Substitutions in a minibinder against a DUF349 domain-containing protein

The target is a DUF349 domain-containing protein from Bacteroidota, or possibly one domain of it.

Target sequence: MESVEENFRNLKEFQRRWTEIGFVPLKDKEQVQQRYKEAITRHFEGLKMDDERKNLLRFRNRLDALQQKPRGNQKIKAERERLIGKLKQLENEISLWENNIGFFIKSKNAESMISEVQKKIDDAKARITELEEKIRIIDMHISES

Starting binder sequence: MTKEEKKEILKEYREKSKEMFKAMLDRYNEFKKEGEDPYDMLKAFLQLFKSFTQEYKDKLNED

The predicted pose of the binder on its target:
Amino acid sequence: MESVEENFRNLKEFQRRWTEIGFVPLKDKEQVQQRYKEAITRHFEGLKMDDERKNLLRFRNRLDALQQKPRGNQKIKAERERLIGKLKQLENEISLWENNIGFFIKSKNAESMISEVQKKIDDAKARITELEEKIRIIDMHISES
Amino acid sequence: MTKEEKKEILKEYREKSKEMFKAMLDRYNEFKKEGEDPYDMLKAFLQLFKSFTQEYKDKLNED
């Protein structure tokens, strides 16, 4: 955790100092800016992966704590059902969105609309992957008990 | 949220709405030219536009 936050602060400070310098020769400027953008992108991707790992660890800890409470098994089952319900809701939303934009795929005036809906579809697919991991963790937790 | 931020969100909504309606009208005219029933396309458009409009309502109300 220290290294993740320190890396983010260091990247922000590097970005600030780079902007303040302003004296990169013009012919090299595009190449240098491209490598800077690539470094920024890689850093944020690493932060995203660390956040996902932390989210799943917190979820495991909540299951362990829930197991210790009265009616823990019932509460874990209810959480599993809640996650499955959300999963099905997202699957239905994706199917509807894909069907609806299908009427407009080749329309030149629809590029912005399709792009925005496709982003929602992609986000929903990422949420489904996260939910599937949590359900798998619940199932492993139950089988280990 | 500032008044200028709200004006920019509303301007964006109006501009994107125009693009969406142009796309719908183009498809509608294609269906009519081919003698096809545009009902399912219009239903799909209304669902897309409703979701788009709700997204902008949420932007205006959350800040």

Every structure and binding outcome described here is computed rather than measured.

The first variant carries A44S in the binder's second helix, where the alanine rests against target N100 and F103. It is strongly disfavored by the calculation relative to the starting design, which remains the running best. No reliable binding pose emerges, but a plausible reason is that serine brings a hydroxyl beside an aromatic ring without a good hydrogen-bond partner.

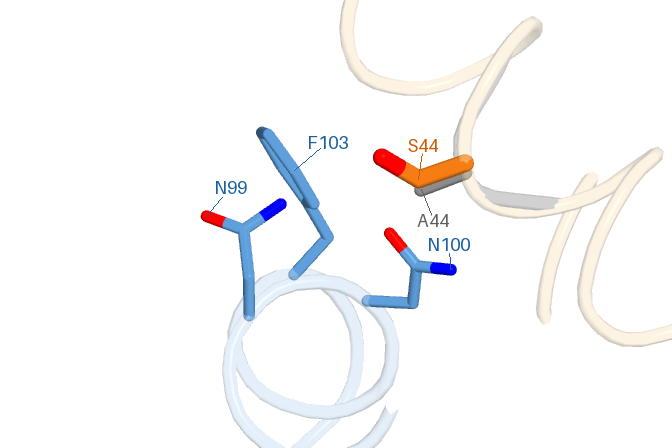
Binder A44S laid onto the starting pose near target N100 and F103, with the old side chain gray, the new one orange and target residues blue. These views use one predicted model apiece and draw its polar contacts as dashes; the text goes by what most predictions agree on, which may be fewer bonds.

The next variant combines A23L, D26I and E55D. In the binder's first helix, A23 touches target N109 and A110, and D26 hydrogen-bonds to N109. In the second, E55 forms a salt bridge with target K120 but lies near the negative charge of target E116. The variant is expected to be a much weaker binder and is dropped. Its placement is uncertain, and crowding by leucine, a lost hydrogen bond and aspartate's shorter reach could each contribute.

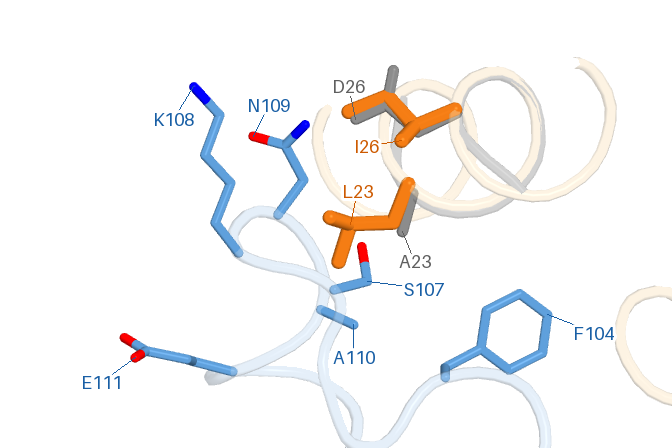
Binder A23L and D26I laid onto the starting pose near target N109 and A110.

Another variant joins R27Q and M41F to A44S. Binder R27, in the first helix, hydrogen-bonds to the backbone of target F103 and leans on F104. Binder M41, in the second, touches both rings, while A44 meets target N100 and F103. The set is predicted to destabilize the complex greatly, leaving no dependable pose. Since A44S is very costly alone, the other substitutions cannot be judged.

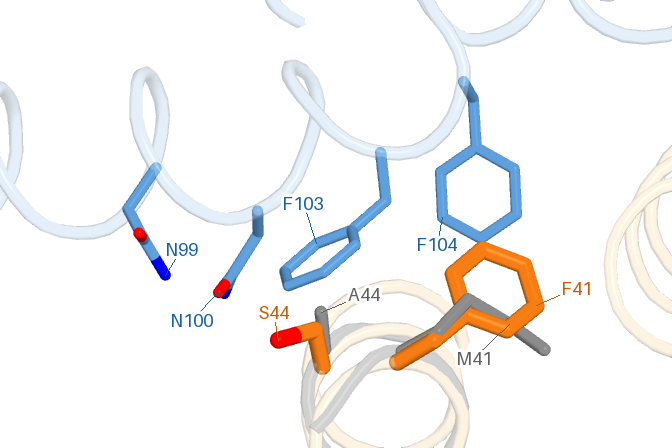
Binder A44S and M41F laid onto the starting pose near target N100, F103 and F104.

A44L and F45M change the binder alanine facing target N100 and F103 and its neighbor, which contacts target F104. The calculation heavily disfavors the pair and settles on no clear arrangement. Leucine may be too large for the site, or the aromatic contact may be missed. Together with the serine result, this suggests that position 44 suits something both small and nonpolar.

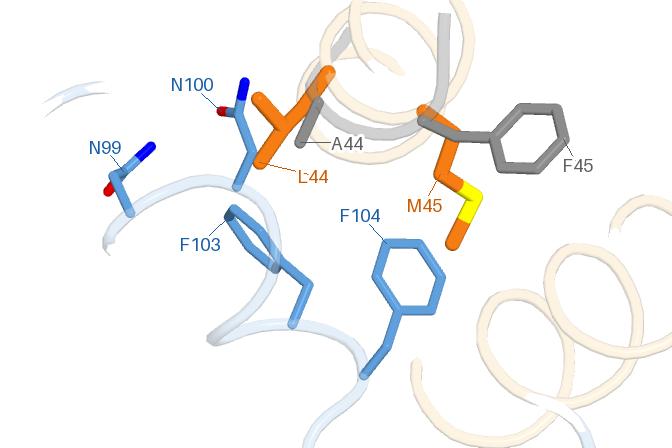
Binder A44L and F45M laid onto the starting pose beside target N100, F103 and F104.

A23T alone replaces the binder methyl group lying against target N109 and A110. This variant is expected to be a far weaker binder. Its contacts cannot be read with confidence, but threonine branches close to the backbone, so it probably fits a tight space poorly. It is also less suited to a helix than alanine.

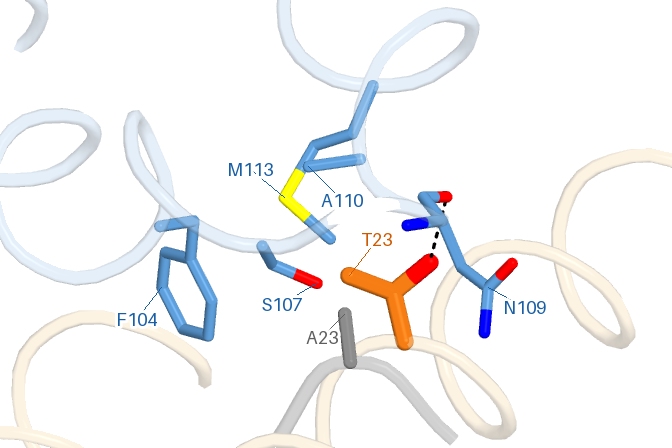
Binder A23T with target S107, N109 and A110.

K22E, D26E and M41F come next. Binder K22 and D26 both meet target N109 from the first helix, the latter through a hydrogen bond, and M41 lies on target F103 and F104. The combination is predicted to destabilize the complex severely. Without a trustworthy pose, the charge reversal, the longer acid and the rigid new ring all remain possible causes.

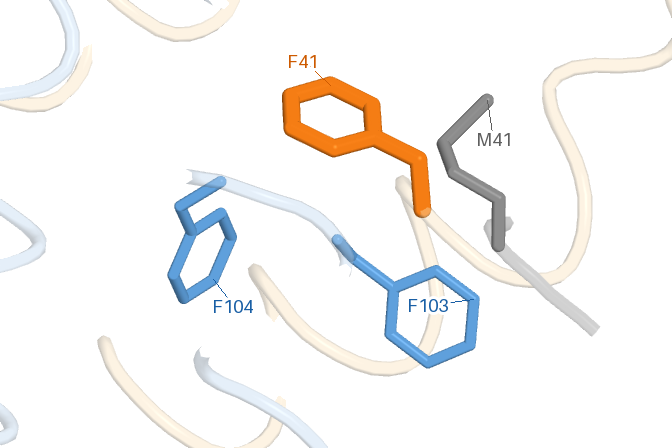
Binder M41F with target F103 and F104.

K22Q and A23Q put glutamines where the binder's lysine touches target N109 and its alanine touches N109 and A110. The variant is strongly disfavored by the calculation and has no well-defined placement. As with threonine, a lack of room at position 23 would explain this, although losing the lysine may also matter.

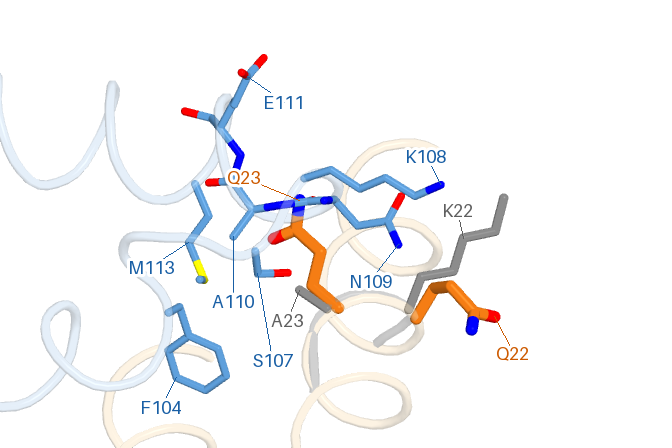
Binder K22Q and A23Q laid onto the starting pose near target N109 and A110.

E19R is paired with D26L. Binder E19, in the first helix, only grazes target N109 and S112, while D26 hydrogen-bonds to N109. A much weaker binder is expected, and no reliable contacts are available. Leucine cannot make the aspartate's hydrogen bond, but its effect cannot be separated from that of the bulky arginine.

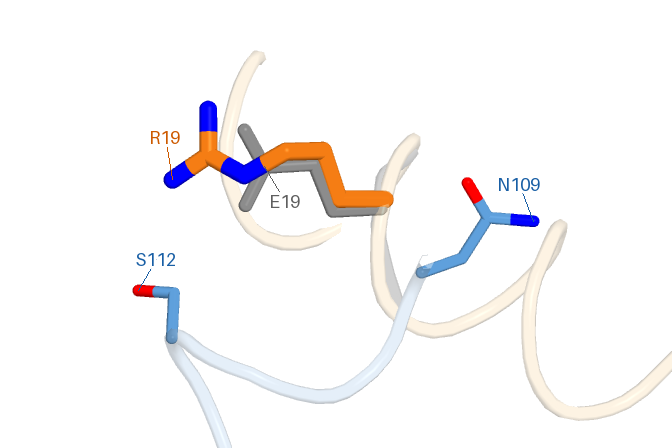
Binder E19R laid onto the starting pose near target N109 and S112.

E55L alone replaces the binder glutamate that is attracted to target K120 and repelled by target E116. It is predicted to destabilize the complex greatly, and the pose becomes uncertain. Leucine removes both the attraction and the repulsion, and the likely problem is a greasy side chain beside charged groups that prefer water or polar partners.

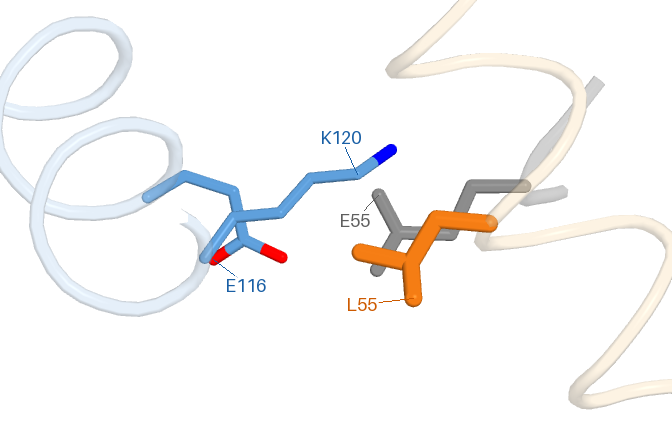
Binder E55L with target E116 and K120.

The following variant has E19L and L48I. Binder E19 brushes target N109 and S112, whereas L48, in the second helix, nestles among target N100, I101, F104 and M113. The calculation disfavors it by a wide margin and offers no convincing pose. Isoleucine is as hydrophobic as leucine but branches differently, which may spoil the fit, though E19L could share the blame.

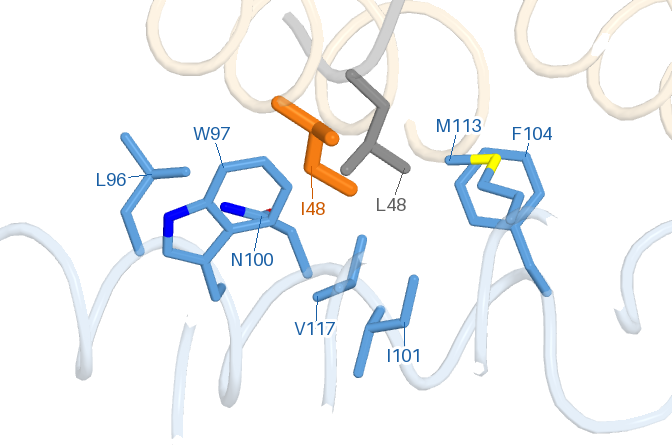
Binder L48I with target N100, I101, F104 and M113.

M20R, L48I and S51D are tried together. Binder M20, in the first helix, contacts target M113, L48 occupies the patch around target I101 and F104, and S51, in the second helix, hydrogen-bonds to target K120. This is expected to be a far weaker binder. Its geometry is unresolved, but new charges bordering a hydrophobic surface may add to any cost of the isoleucine.

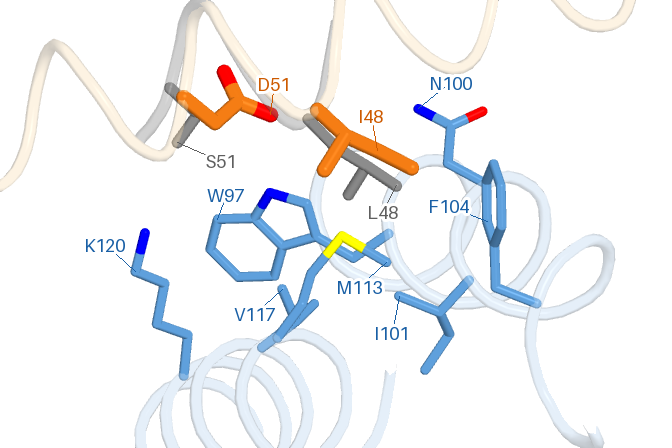
Binder L48I and S51D laid onto the starting pose near target W97, I101, V117 and K120.

A23V and L48K alter the binder alanine beside target N109 and A110 and the leucine among target N100, I101, F104 and M113. The pair is predicted to destabilize the complex sharply, so the starting design is still the running best. No credible pose is found. Burying lysine's charge is probably expensive, and valine has much the same shape as the threonine tried at position 23.

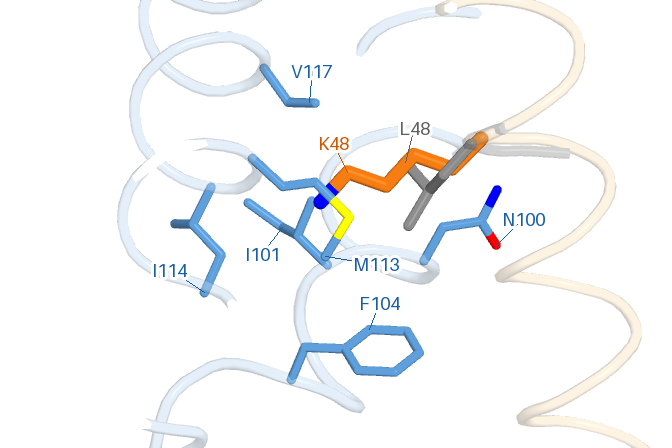
Binder L48K laid onto the starting pose near target I101, F104, M113 and V117.

E19K and E55N replace two binder glutamates, one skimming target N109 and S112, the other bridging to target K120 close to E116. This variant is favored by the calculation and becomes the running best. Binder K19 now rests on target N109 and N55 hydrogen-bonds to target K120, while D26 loses its hydrogen bond to N109. Asparagine plausibly relieves the repulsion from E116 while keeping a polar link that leucine could not offer. Neither substitution is tested alone, so the credit cannot be assigned.

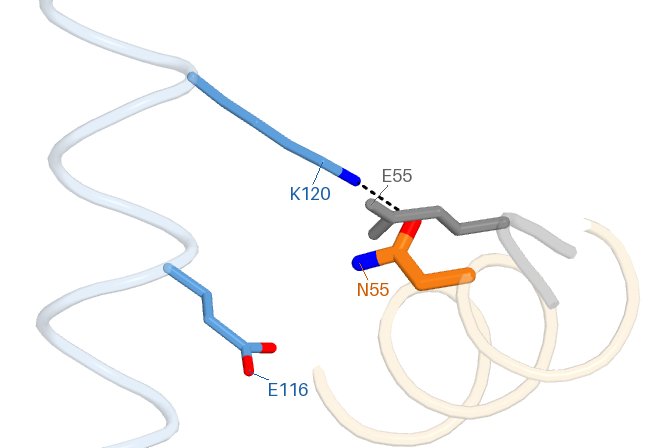
Binder E55N with target E116 and K120.

On this background come K19M, A23L and D26E. Binder K19 and A23 both contact target N109, which D26 now scarcely reaches. The variant is expected to be a much weaker binder than the running best and is set aside. It cannot be placed reliably, but it again enlarges residue 23, consistent with crowding there.

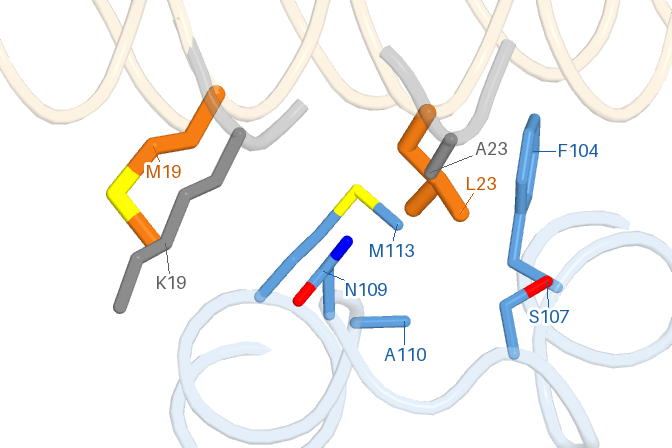
Binder A23L and K19M with target N109, A110 and M113.

M20A, M41L and S51L change the binder methionine on target M113, the methionine on target F103 and F104, and the serine hydrogen-bonded to target K120. They are predicted to stabilize the complex, and all three enter the running best. Binder A20 and L41 keep their predecessors' partners, while L51 trades the hydrogen bond for contact with target W97 and V117. Elsewhere, binder M24 gains contact with target F104 and binder F45 with target M113, although binder E12 comes near the like charge of target E116. Broader hydrophobic coverage is a likely reason, perhaps helped by a smaller residue 20 letting the helices settle closer, but no substitution is isolated.

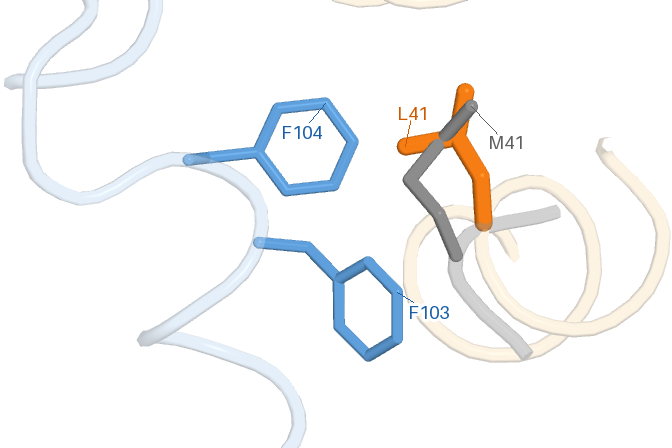
Binder M41L with target F103 and F104.

A20S and F49V alter residues that reach target M113 from the binder's first and second helices, respectively. The variant is disfavored by the calculation and is not kept. Binder S20 still touches M113, but V49 hardly does. The shorter side chain probably leaves the methionine less well covered, and a hydroxyl may suit this nonpolar neighbor poorly.

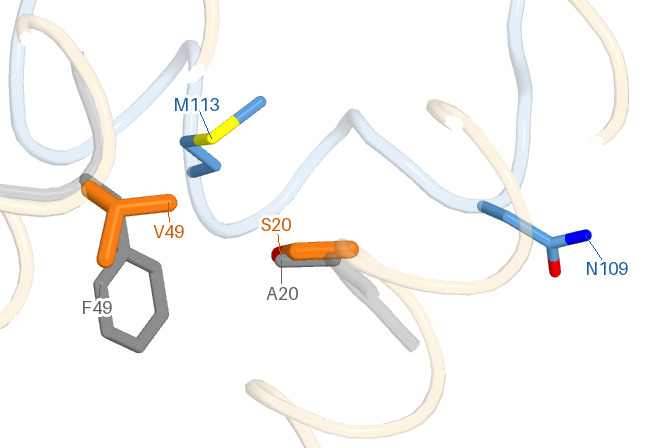
Binder A20S and F49V with target N109 and M113.

K16W, F45L and N55D are combined next. Binder K16, in the first helix, lies against target S112, F45 touches target F104 and M113, and N55 now hydrogen-bonds to target K120 and to both the side chain and backbone of E116. The set is predicted to destabilize the complex greatly and is discarded, with no dependable pose. Aspartate would restore a negative charge beside E116, though tryptophan's bulk or the loss of the phenylalanine ring could matter as much.

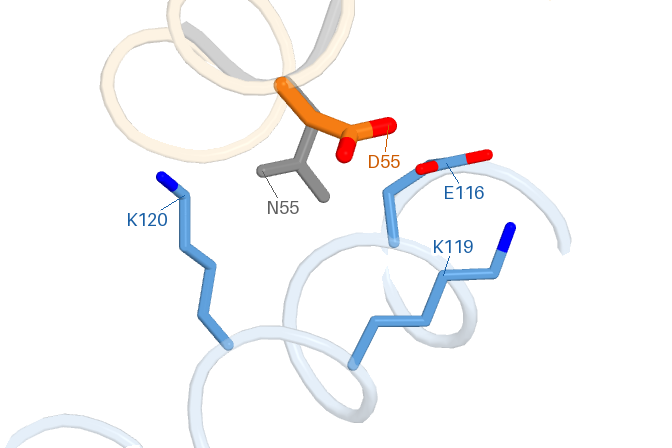
Binder N55D laid onto the running best's pose near target E116, K119 and K120.

N55S alone shortens the binder residue that hydrogen-bonds to target E116 and K120. The variant is expected to be a stronger binder and becomes the running best. Binder S55 touches and hydrogen-bonds to E116, giving up the links to K120 and the E116 backbone, and binder E12 is no longer close to E116. A small, neutral hydroxyl may fit this charged surface more easily, and the reduced repulsion may help.

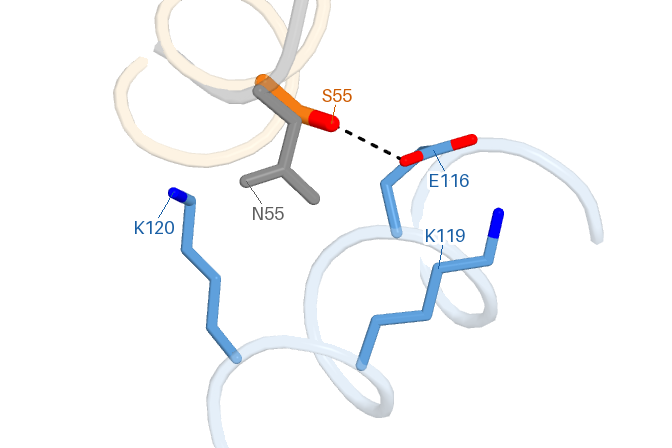
Binder N55S with target E116, K119 and K120.

This design is the best overall. It differs from the start by E19K, M20A, M41L, S51L and E55S, and is strongly favored over it by the calculation.

Final binder sequence: MTKEEKKEILKEYREKSKKAFKAMLDRYNEFKKEGEDPYDLLKAFLQLFKLFTQSYKDKLNED

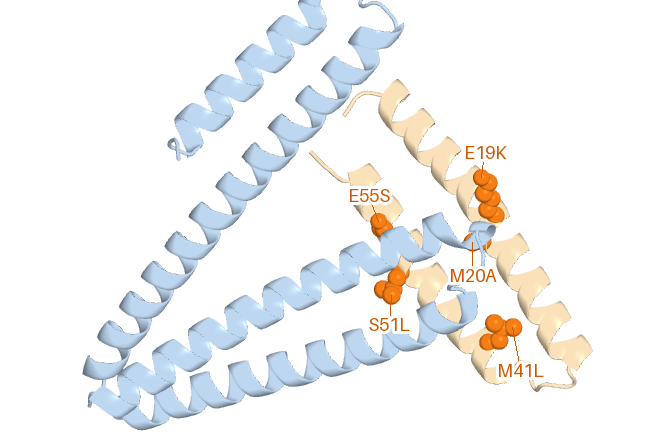
The whole final complex, with the target pale blue, the binder pale orange and the side chains that differ from the start as orange spheres.

Against this target, the predictions favor a closely fitted hydrophobic face. Binder M24, F31, L41 and F45 cover the target's F103 and F104 pair, L48 sits centrally among target I101, F104, M113 and V117, and L51 extends the face to target W97. Binder A20, F49 and F52 meet target M113. Alanine is preferred at binder positions 23 and 44, where even threonine and serine, respectively, are very costly on their own.

Around that face, the predictions favor polar side chains. Binder R27 hydrogen-bonds to the backbone of target F103, Q47 hydrogen-bonds to target N100, and K19 rests on target N109. Binder D58 and K59 form salt bridges with target K120 and E116, respectively, although neither position is varied. Binder position 55 does best with a small, neutral hydrogen-bonding residue.

The clearest things to avoid in the binder are added bulk at 23 and 44 and leucine at 55. More tentatively, since the evidence comes from combined substitutions, the predictions also argue against an acid at 55, charge at 20, 48 or 51, isoleucine at 48, and removing the aromatic rings at 45 and 49.